Scientist: The target is an XRE-family helix-turn-helix transcriptional regulator from Betaproteobacteria: MNTNHELALGQSIGKVLGFYRKKIGLTQDQVAERLGVERETISRFERGAVIPPIPRLFELAEIYGCTAGELLTQGSARALDQAEDIANMLGGMNESDRKLALAIMRELSAHLK

The starting design is a 73-residue minibinder: SRRPLSPAEGRRLRRRFDRRIDEAVAEMLREARREAGGPSPEEEARFEARARNLKRFLDFFADWIVDALMNPQ

Predicted complex (target, then binder):
């Protein structure tokens, strides 16, 4: 049951769960209370130590205002990680560096046309 | 209706992006040094840190573009 694919999937789902929980402003304790479980259970889901059973994913999706499909997709987890990385890199730039970065981005993107 | 780039085309484009990114980072460094007039070692370290951060960001974006062109969705 513990394959590299299952571990990677659990970690991806866990990151998405953490993102949506934080987005709506709930603590792990508050989510656990709504589900009738211990906070540690939510922590395990978010760390990827345990893949939530399908019924739990539907319950979590309902609490977070999203779909179970959004929780399950690896693309959503990777896209959220990439957006956070991009924001951190931009946040570390002064205004002139940010303007230059955006100008080069526009120049490189022109190859898509 | 965009055709995927071949691996060879992707590598060529990525190398072209590398050159453009290096030019932009070098220009940022030249501008920073010119504005400082004679930067201290501490200022130079800060400029190099800015250059590394700018390059990391642009490398990430260049990788994303090339991947998108090789694997369109």
């Amino acid at each position: 049951m513990n394959t590299n694919h299952e571990l990677a999937l659990g970690q991806s789902i866990g990151k998405v769960l953490g993102f949506y929980r934080k987005k709506i402003g709930l603590t792990q304790d508050q989510v656990a209370e709504r589900l009738g479980v211990e906070r540690e259970t939510i922590s395990r889901f978010e760390r990827g130590a345990v893949i939530p059973p399908i019924p739990r994913l539907f319950e979590l999706a309902e609490i977070y205002g999203c779909t179970a499909g959004e929780l399950l997709t690896q693309g959503s987890a990777r896209a959220l990680d990439q957006a956070e990385d991009i924001a951190n890199m931009l946040g570390g730039m002064n205004e002139s560096d940010r303007k230059l970065a955006l100008a080069i981005m526009r120049e490189l993107s022109a190859h898509l046309k | 209706s965009r055709r995927p780039l071949s691996p060879a085309e992707g590598r060529r484009l990525r190398r072209r992006f590398d050159r453009r990114i290096d030019e932009a980072v070098a220009e940022m460094l030249r501008e920073a040094r010119r504005e400082a007039g004679g930067p201290s070692p501490e200022e130079e370290a800060r400029f190099e840190a800015r250059a590394r951060n700018l390059k990391r960001f642009l490398d990430f974006f260049a990788d994303w573009i090339v991947d998108a062109l090789m694997n369109p969705q």

How does it sit?

Colleague: Its two helices lie against the target's C-terminal helices. Binder Phe57 nestles among hydrophobic side chains, while Phe17 meets target Leu108 and His111. Binder Arg20 and Arg50 form salt bridges with target Glu107 and Asp97, respectively. All structures and binding outcomes here come from computer models, not measurements.

Scientist: Binder Arg16 grazes target His111, and Ile65 rests on target Leu108 and Leu112. Does R16Q/I65V compromise recognition?

Colleague: No, predicted recognition improves, making this the current lead. Gln16 has no steady contact, and Val65 keeps target Leu112. Binder Phe57 gains target Ile86, and Phe61 gains target Ser109. The smaller valine may let the helix settle closer, though either replacement could be responsible.

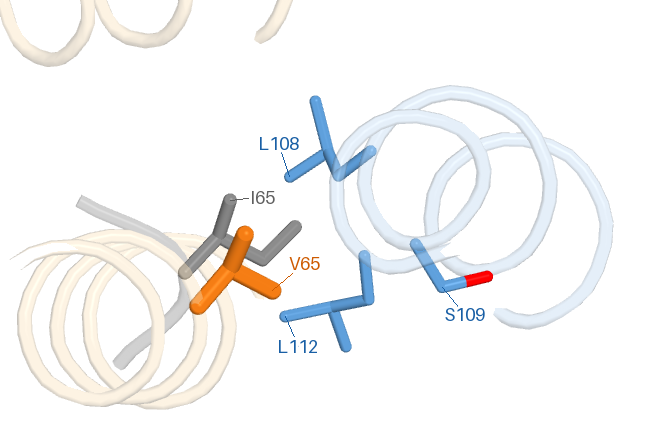
I65V beside target Leu108, Ser109 and Leu112, with the old side chain gray, the new one orange and target residues blue. Here and below, any dashes link polar atoms that lie close in one sampled model; a bond that most other predictions lack is treated as absent in the text.

Scientist: Binder Ser6 has no lasting contact, while Phe57 touches target Ile86, Met89, Leu90, Met93, Ala101 and Met105. What verdict would you give S6T/F57V?

Colleague: Neutral; predicted binding is flat, and the lead stays. Thr6 remains unengaged, Val57 keeps only target Met89, and binder Leu54 picks up target Met93. The contacts don't explain why losing so much packing costs so little.

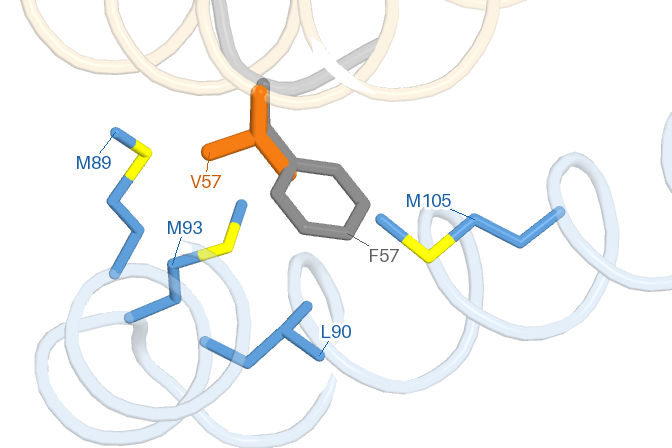
F57V near target Met89, Leu90, Met93 and Met105, with the old binder overlaid on the new pose.

Scientist: Binder Asn53 brushes target Met93, and Phe60 lies against target Gln82, Ile86 and Met89. Is binding enhanced by N53R/F60Y?

Colleague: No, the prediction is essentially unaltered, so neither is kept. Arg53 reaches target Gly92 and Met93, while Tyr60 lets go of target Ile86. Gain and loss may cancel.

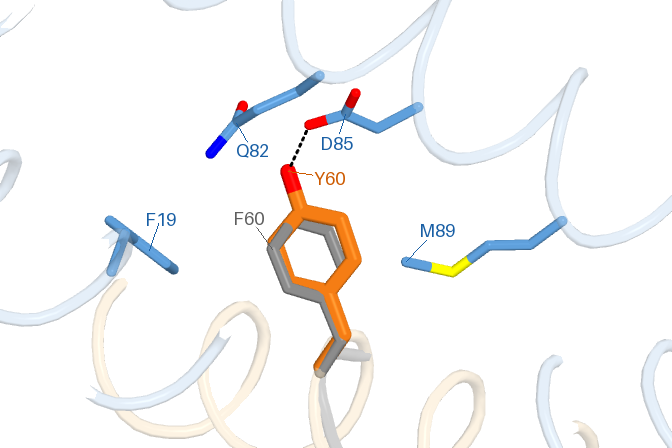
F60Y near target Phe19, Gln82, Asp85 and Met89, with the old binder overlaid on the new pose.

Scientist: Binder Phe57 fills that hydrophobic pocket, and Trp64 skims target Gln82. Would F57M/W64Y give a stronger or weaker binder?

Colleague: Weaker, by prediction. Tyr64 settles on target Gln82 and binder Phe61 gains target Ile86, but Met57 misses target Ile86 and Leu90. Lost packing could contribute, though valine lost more without a penalty.

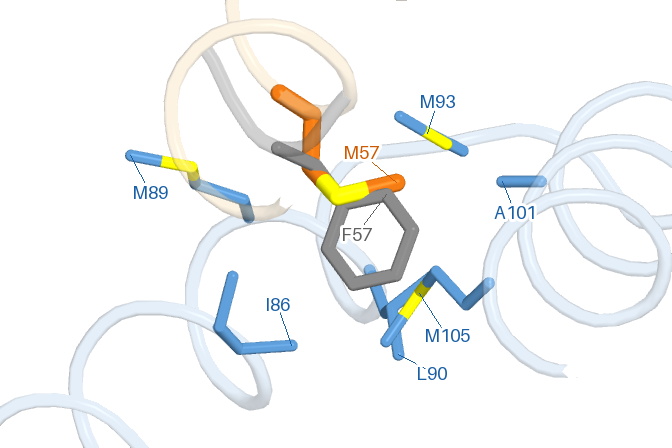
F57M among target Ile86, Met89, Leu90, Met93, Ala101 and Met105.

Scientist: Binder Arg50 pairs with target Asp97, and Arg56 just reaches target Met89. Does R50K/R56K impair binding?

Colleague: Yes, predicted binding is severely impaired, and no reliable pose emerges. Lysine keeps the charge but lacks arginine's reach and forked hydrogen-bonding tip, which the salt bridge may need.

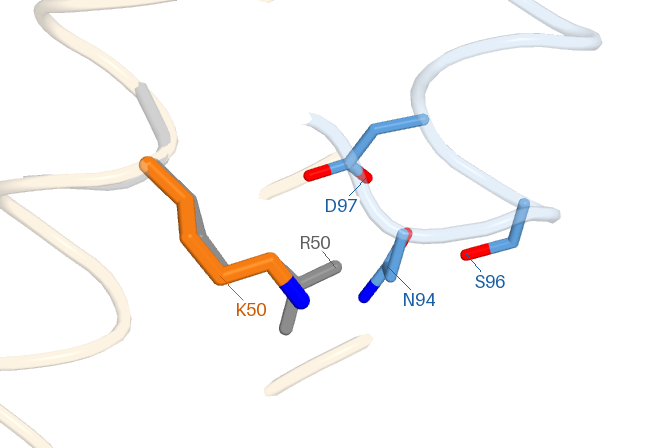
R50K near target Asn94, Ser96 and Asp97, with the variant overlaid on the earlier pose.

Scientist: Binder Phe61 covers target Met105, Leu108 and Ser109, and Trp64 skims target Gln82. Does F61A/W64F make it bind better?

Colleague: No, computed binding stays about the same, and the lead is unchanged. Ala61 only brushes target Met105 and Leu108, and Phe64 finds no steady partner. The ring at 61 seems dispensable despite its contacts.

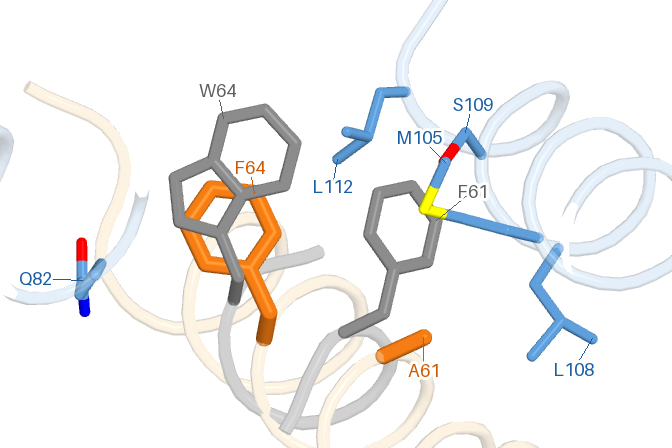
F61A/W64F near target Gln82, Met105, Leu108, Ser109 and Leu112.

Scientist: Binder Phe17 leans on target Leu108 and His111, and Arg20 pairs with target Glu107. Does F17W/R20Q compromise recognition?

Colleague: Yes, predicted recognition is badly compromised, with no dependable pose. Neutral glutamine cannot form the salt bridge, and tryptophan may crowd its neighbors.

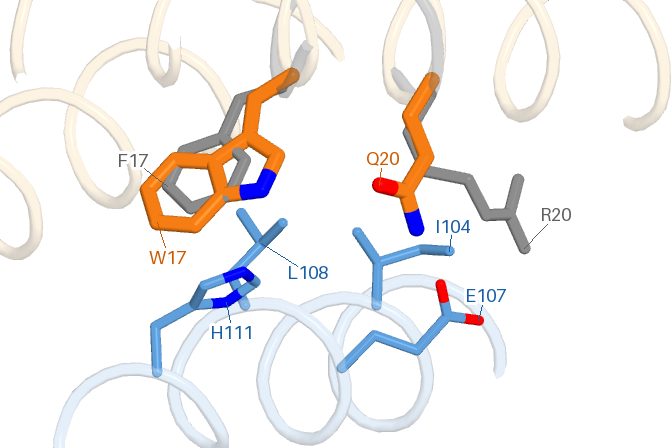
F17W/R20Q near target Ile104, Glu107, Leu108 and His111, with the variant overlaid on the earlier pose.

Scientist: Binder Phe17 sits on target Leu108 and His111, and Phe57 in the pocket around target Met89. What's your verdict on F17I/F57W?

Colleague: Very unfavorable; predicted binding drops sharply, and the placement is uncertain. Isoleucine lacks the flat face that suits target His111, and tryptophan may be too large for the pocket.

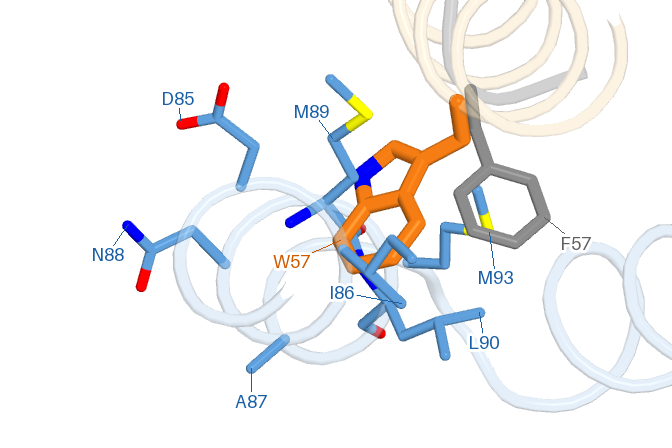
F57W near target Ile86, Met89, Leu90 and Met93, with the variant overlaid on the earlier pose.

Scientist: Besides Phe17 on target Leu108 and His111, binder Ala24 touches target Ile104. Is binding enhanced by F17W/A24V?

Colleague: No, it's predicted to diminish. Trp17 keeps both partners and Val24 adds target Leu100, but binder Phe61 loses target Ser109. Extra bulk on the first helix may nudge the second out of place.

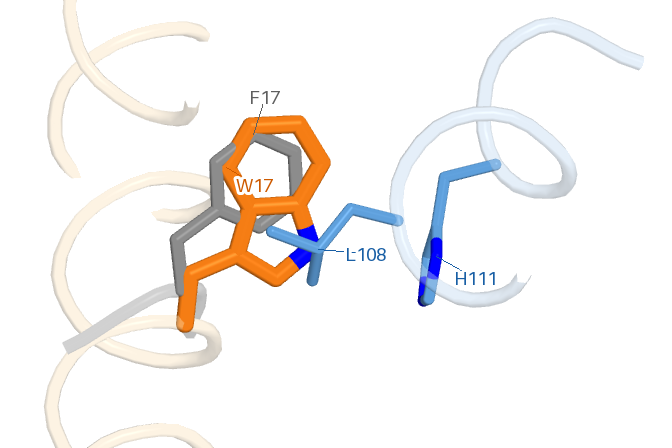
F17W beside target Leu108 and His111.

Scientist: Binder Arg20 bridges to target Glu107, and Phe57 occupies the pocket. Would R20I/F57M be stronger or weaker?

Colleague: Far weaker in the prediction, with no trustworthy pose. Met57 still allowed a pose alongside Tyr64, so suspicion falls on the lost salt bridge.

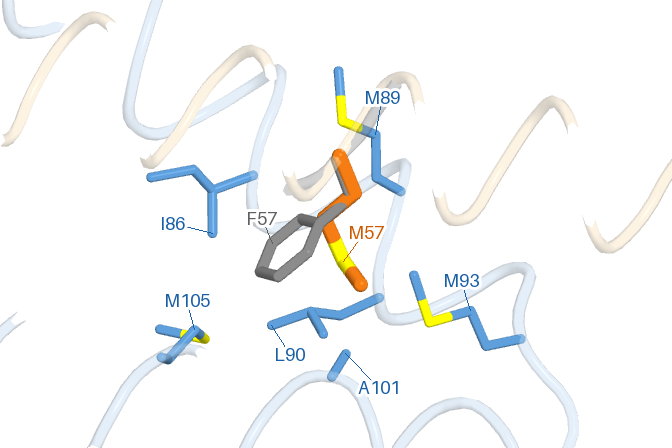
F57M near target Ile86, Met89, Leu90, Met93, Ala101 and Met105, with the variant overlaid on the earlier pose.

Scientist: Binder Arg56 grazes target Met89, which Phe57 also contacts within its pocket. Does R56Q/F57H impair binding?

Colleague: Yes, modelled binding is heavily impaired, and no convincing pose appears. Polar histidine probably suits those greasy surroundings poorly. Both candidates replacing Arg56 fare badly, though, so it may matter too.

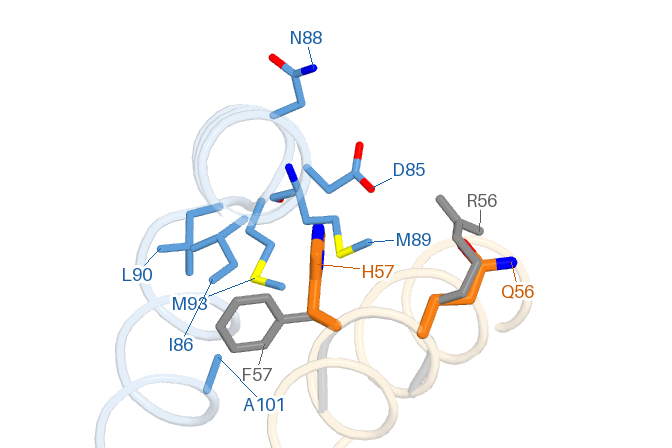
R56Q/F57H near target Asp85, Ile86, Met89, Leu90 and Met93, with the variant overlaid on the earlier pose.

Scientist: Binder Ala24 meets target Ile104, and Phe57 spans the pocket from target Ile86 to Met105. Does A24S/F57Y make it bind better?

Colleague: No, it's expected to bind worse. Ser24 keeps its partner, and Tyr57 loses only target Ile86. Each puts a hydroxyl against nonpolar surface, where shedding water is probably costly.

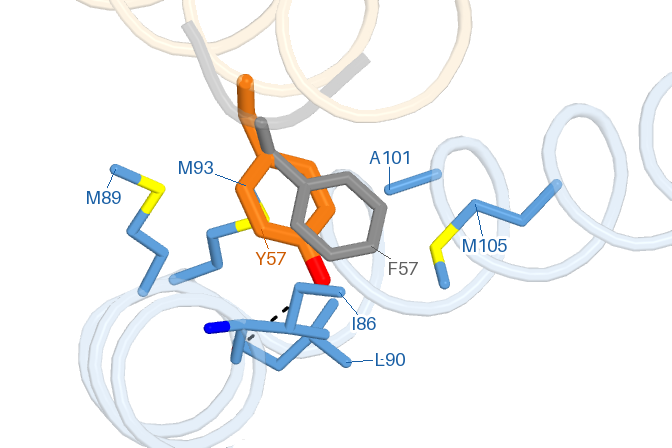
F57Y among target Ile86, Met89, Leu90, Met93, Ala101 and Met105.

Scientist: Binder Leu54 rests on target Ala101, and Ala62 barely reaches target Leu108. Does L54I/A62I compromise recognition?

Colleague: Yes, predicted recognition suffers greatly. Binder Ile54 shifts to target Met93 and Asp97, and Ile62 presses on target Leu108. Other contacts form, but binder Leu69 loses target His111. The branched side chains may force an awkward seating.

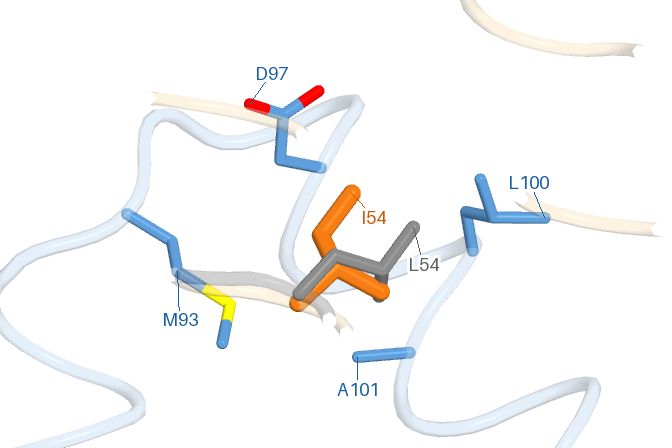
L54I near target Met93, Asp97, Leu100 and Ala101, with the old binder overlaid on the new pose.

Scientist: Binder Phe60 lies on target Gln82, Ile86 and Met89, and Val65 on target Leu112. How would you judge F60H/V65F?

Colleague: Strongly unfavorable; computed binding falls steeply. His60 only skims target Ile86 and Met89, while Phe65 reaches target Ser109 and Leu112. The first helix gains contacts, but binder Phe61 loses target Ser109 and Leu69 loses target His111. The larger ring at 65 may tilt the binder.

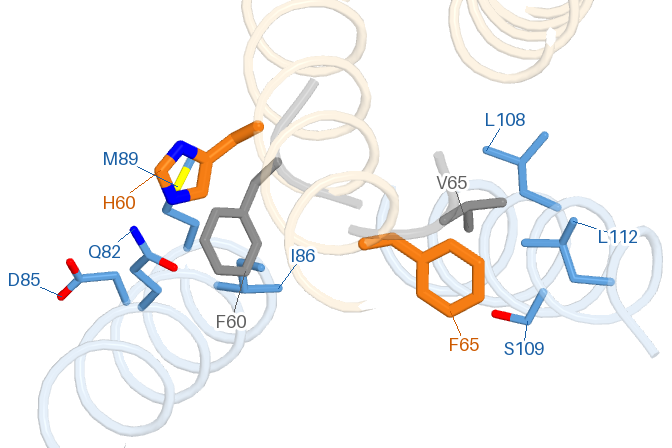
F60H/V65F near target Gln82, Ile86, Met89, Leu108, Ser109 and Leu112.

Scientist: Binder Leu13 touches target His111, and Val65 touches target Leu112. Is binding enhanced by L13T/V65G?

Colleague: No, predicted binding is diminished. Thr13 merely brushes target Leu112, and Gly65 hardly reaches target Ile54 and Leu112. Binder Phe61 and Leu69 shed the same contacts again. Both replacements remove hydrophobic surface, and glycine may loosen the helix.

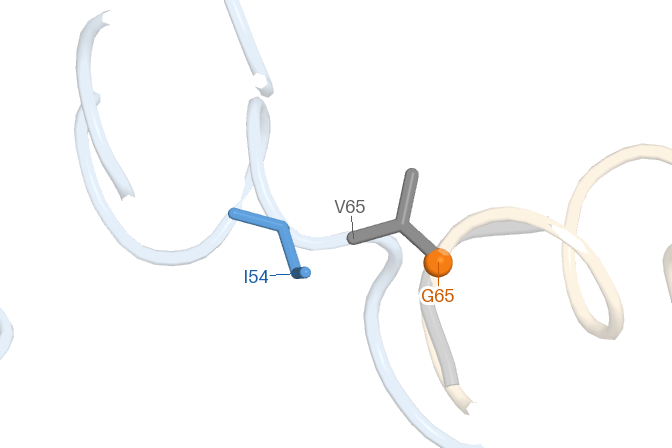
V65G near target Ile54, with the old binder overlaid on the new pose.

Scientist: Binder Ala68 grazes target Leu112, and Leu69 contacts target His111 and Leu112. Stronger or weaker with A68G/L69Y?

Colleague: Much weaker, as modelled. Gly68 loses touch and Tyr69 keeps only target Leu112. Binder Phe60, Phe61 and Val65 each lose a partner too, suggesting that a more flexible, bulkier helix end unsettles the packing further along.

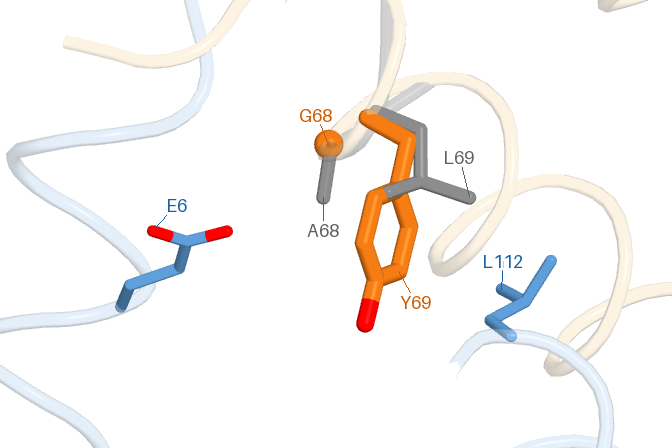
A68G/L69Y near target Glu6 and Leu112, with the old binder overlaid on the new pose.

Scientist: Binder Phe57 and Phe60 share target Ile86 and Met89. Does F57M/F60V impair binding?

Colleague: Yes, predicted binding is impaired. Met57 again misses target Ile86 and Leu90, and Val60 makes no lasting contact. Leaving target Ile86 uncovered by both may be the cost.

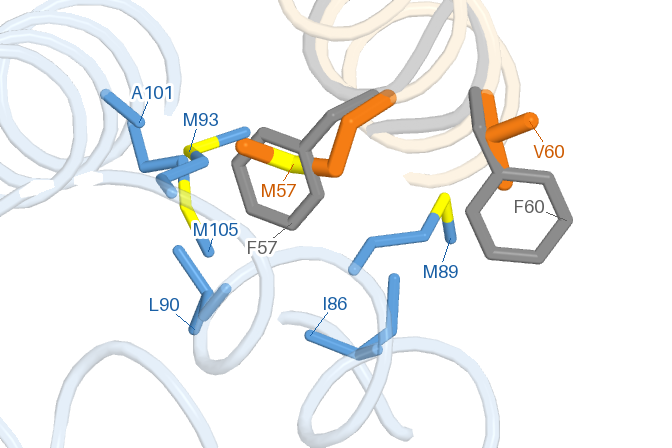
F57M/F60V near target Ile86, Met89, Leu90, Met93, Ala101 and Met105, with the old binder overlaid on the new pose.

Scientist: Binder Phe60 contacts target Gln82, Ile86 and Met89, while Trp64 only skims target Gln82. Does F60Y/W64L make it bind better?

Colleague: Yes, predicted binding goes up, and this becomes the current lead. Tyr60 holds target Ile86 and Met89, and Leu64 finds target Pro55. Since Tyr60 brought no gain alongside Arg53, the compact leucine may be what helps, but neither is tested alone.

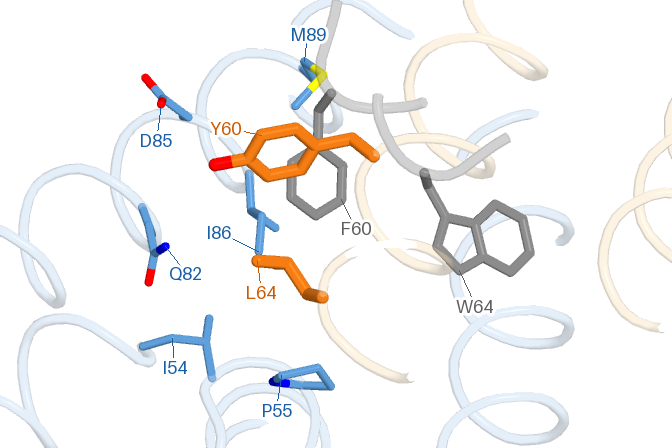
F60Y/W64L near target Ile54, Pro55, Gln82, Asp85, Ile86 and Met89.

Scientist: Binder Phe61 now touches target Pro55, Met105 and Leu108, and Ala68 brushes target Pro53 and Leu112. Does F61A/A68E compromise recognition?

Colleague: No, predicted recognition improves, and both are carried forward. Ala61 keeps target Met105, while Glu68 lies against target Pro53 and Leu112, with no salt bridge. Ala61 was neutral alongside Phe64, so the gain may come from glutamate's longer reach or from the new surroundings.

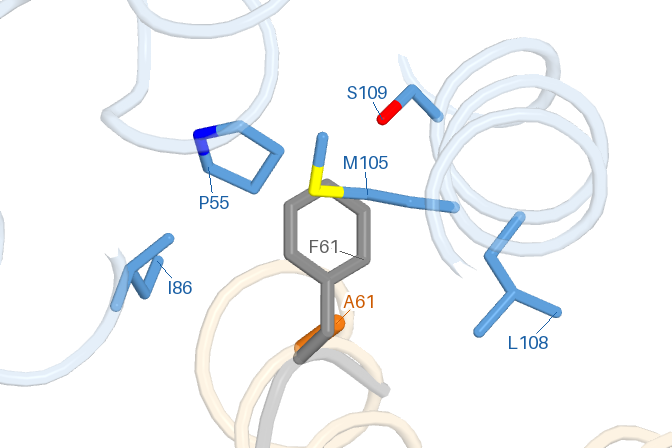
F61A near target Pro55, Ile86, Met105, Leu108 and Ser109.

Scientist: Which design comes out best overall?

Colleague: That one, carrying R16Q/F60Y/F61A/W64L/I65V/A68E. It has a confidently modelled interface and is predicted to bind far better than the start. Its sequence is: SRRPLSPAEGRRLRRQFDRRIDEAVAEMLREARREAGGPSPEEEARFEARARNLKRFLDYAADLVVDELMNPQ

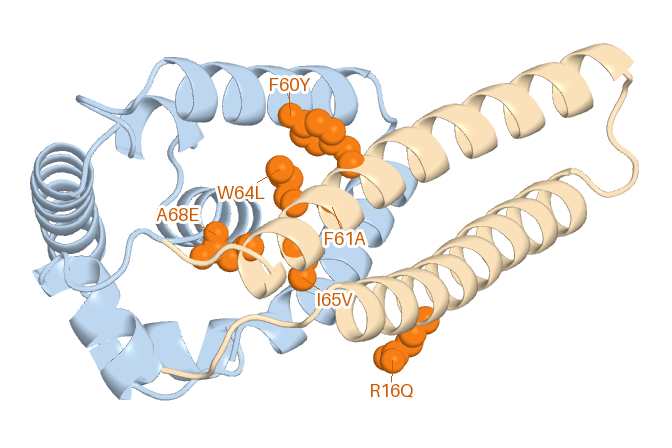
The final complex, with the target pale blue, the binder pale orange and side chains differing from the start as orange spheres.

Scientist: So what does this target want from a binder?

Colleague: The predictions favor a hydrophobic face with arginines at binder positions 20 and 50, pairing with target Glu107 and Asp97. They favor Phe57 in the methionine-rich pocket, although valine is tolerated, and Leu54 and Leu58 on target Ala101. Binder Leu13, Phe17 and Leu69 cover target His111, with small Ala24 against target Ile104.

Position 60 suits phenylalanine or tyrosine; the final Tyr60 also hydrogen-bonds to target Asp85. Beyond it, modest side chains fit well: binder Ala61 on target Met105, Leu64 on target Ile54 and Pro55, and Val65 on target Leu108 and Leu112, with the longer Glu68 reaching target Pro53.

With the caution that replacements always come in pairs, the predictions argue against losing those arginines, polar or oversized rings at 57, extra bulk at 17, 62, 65 or 69, and glycine in the second helix.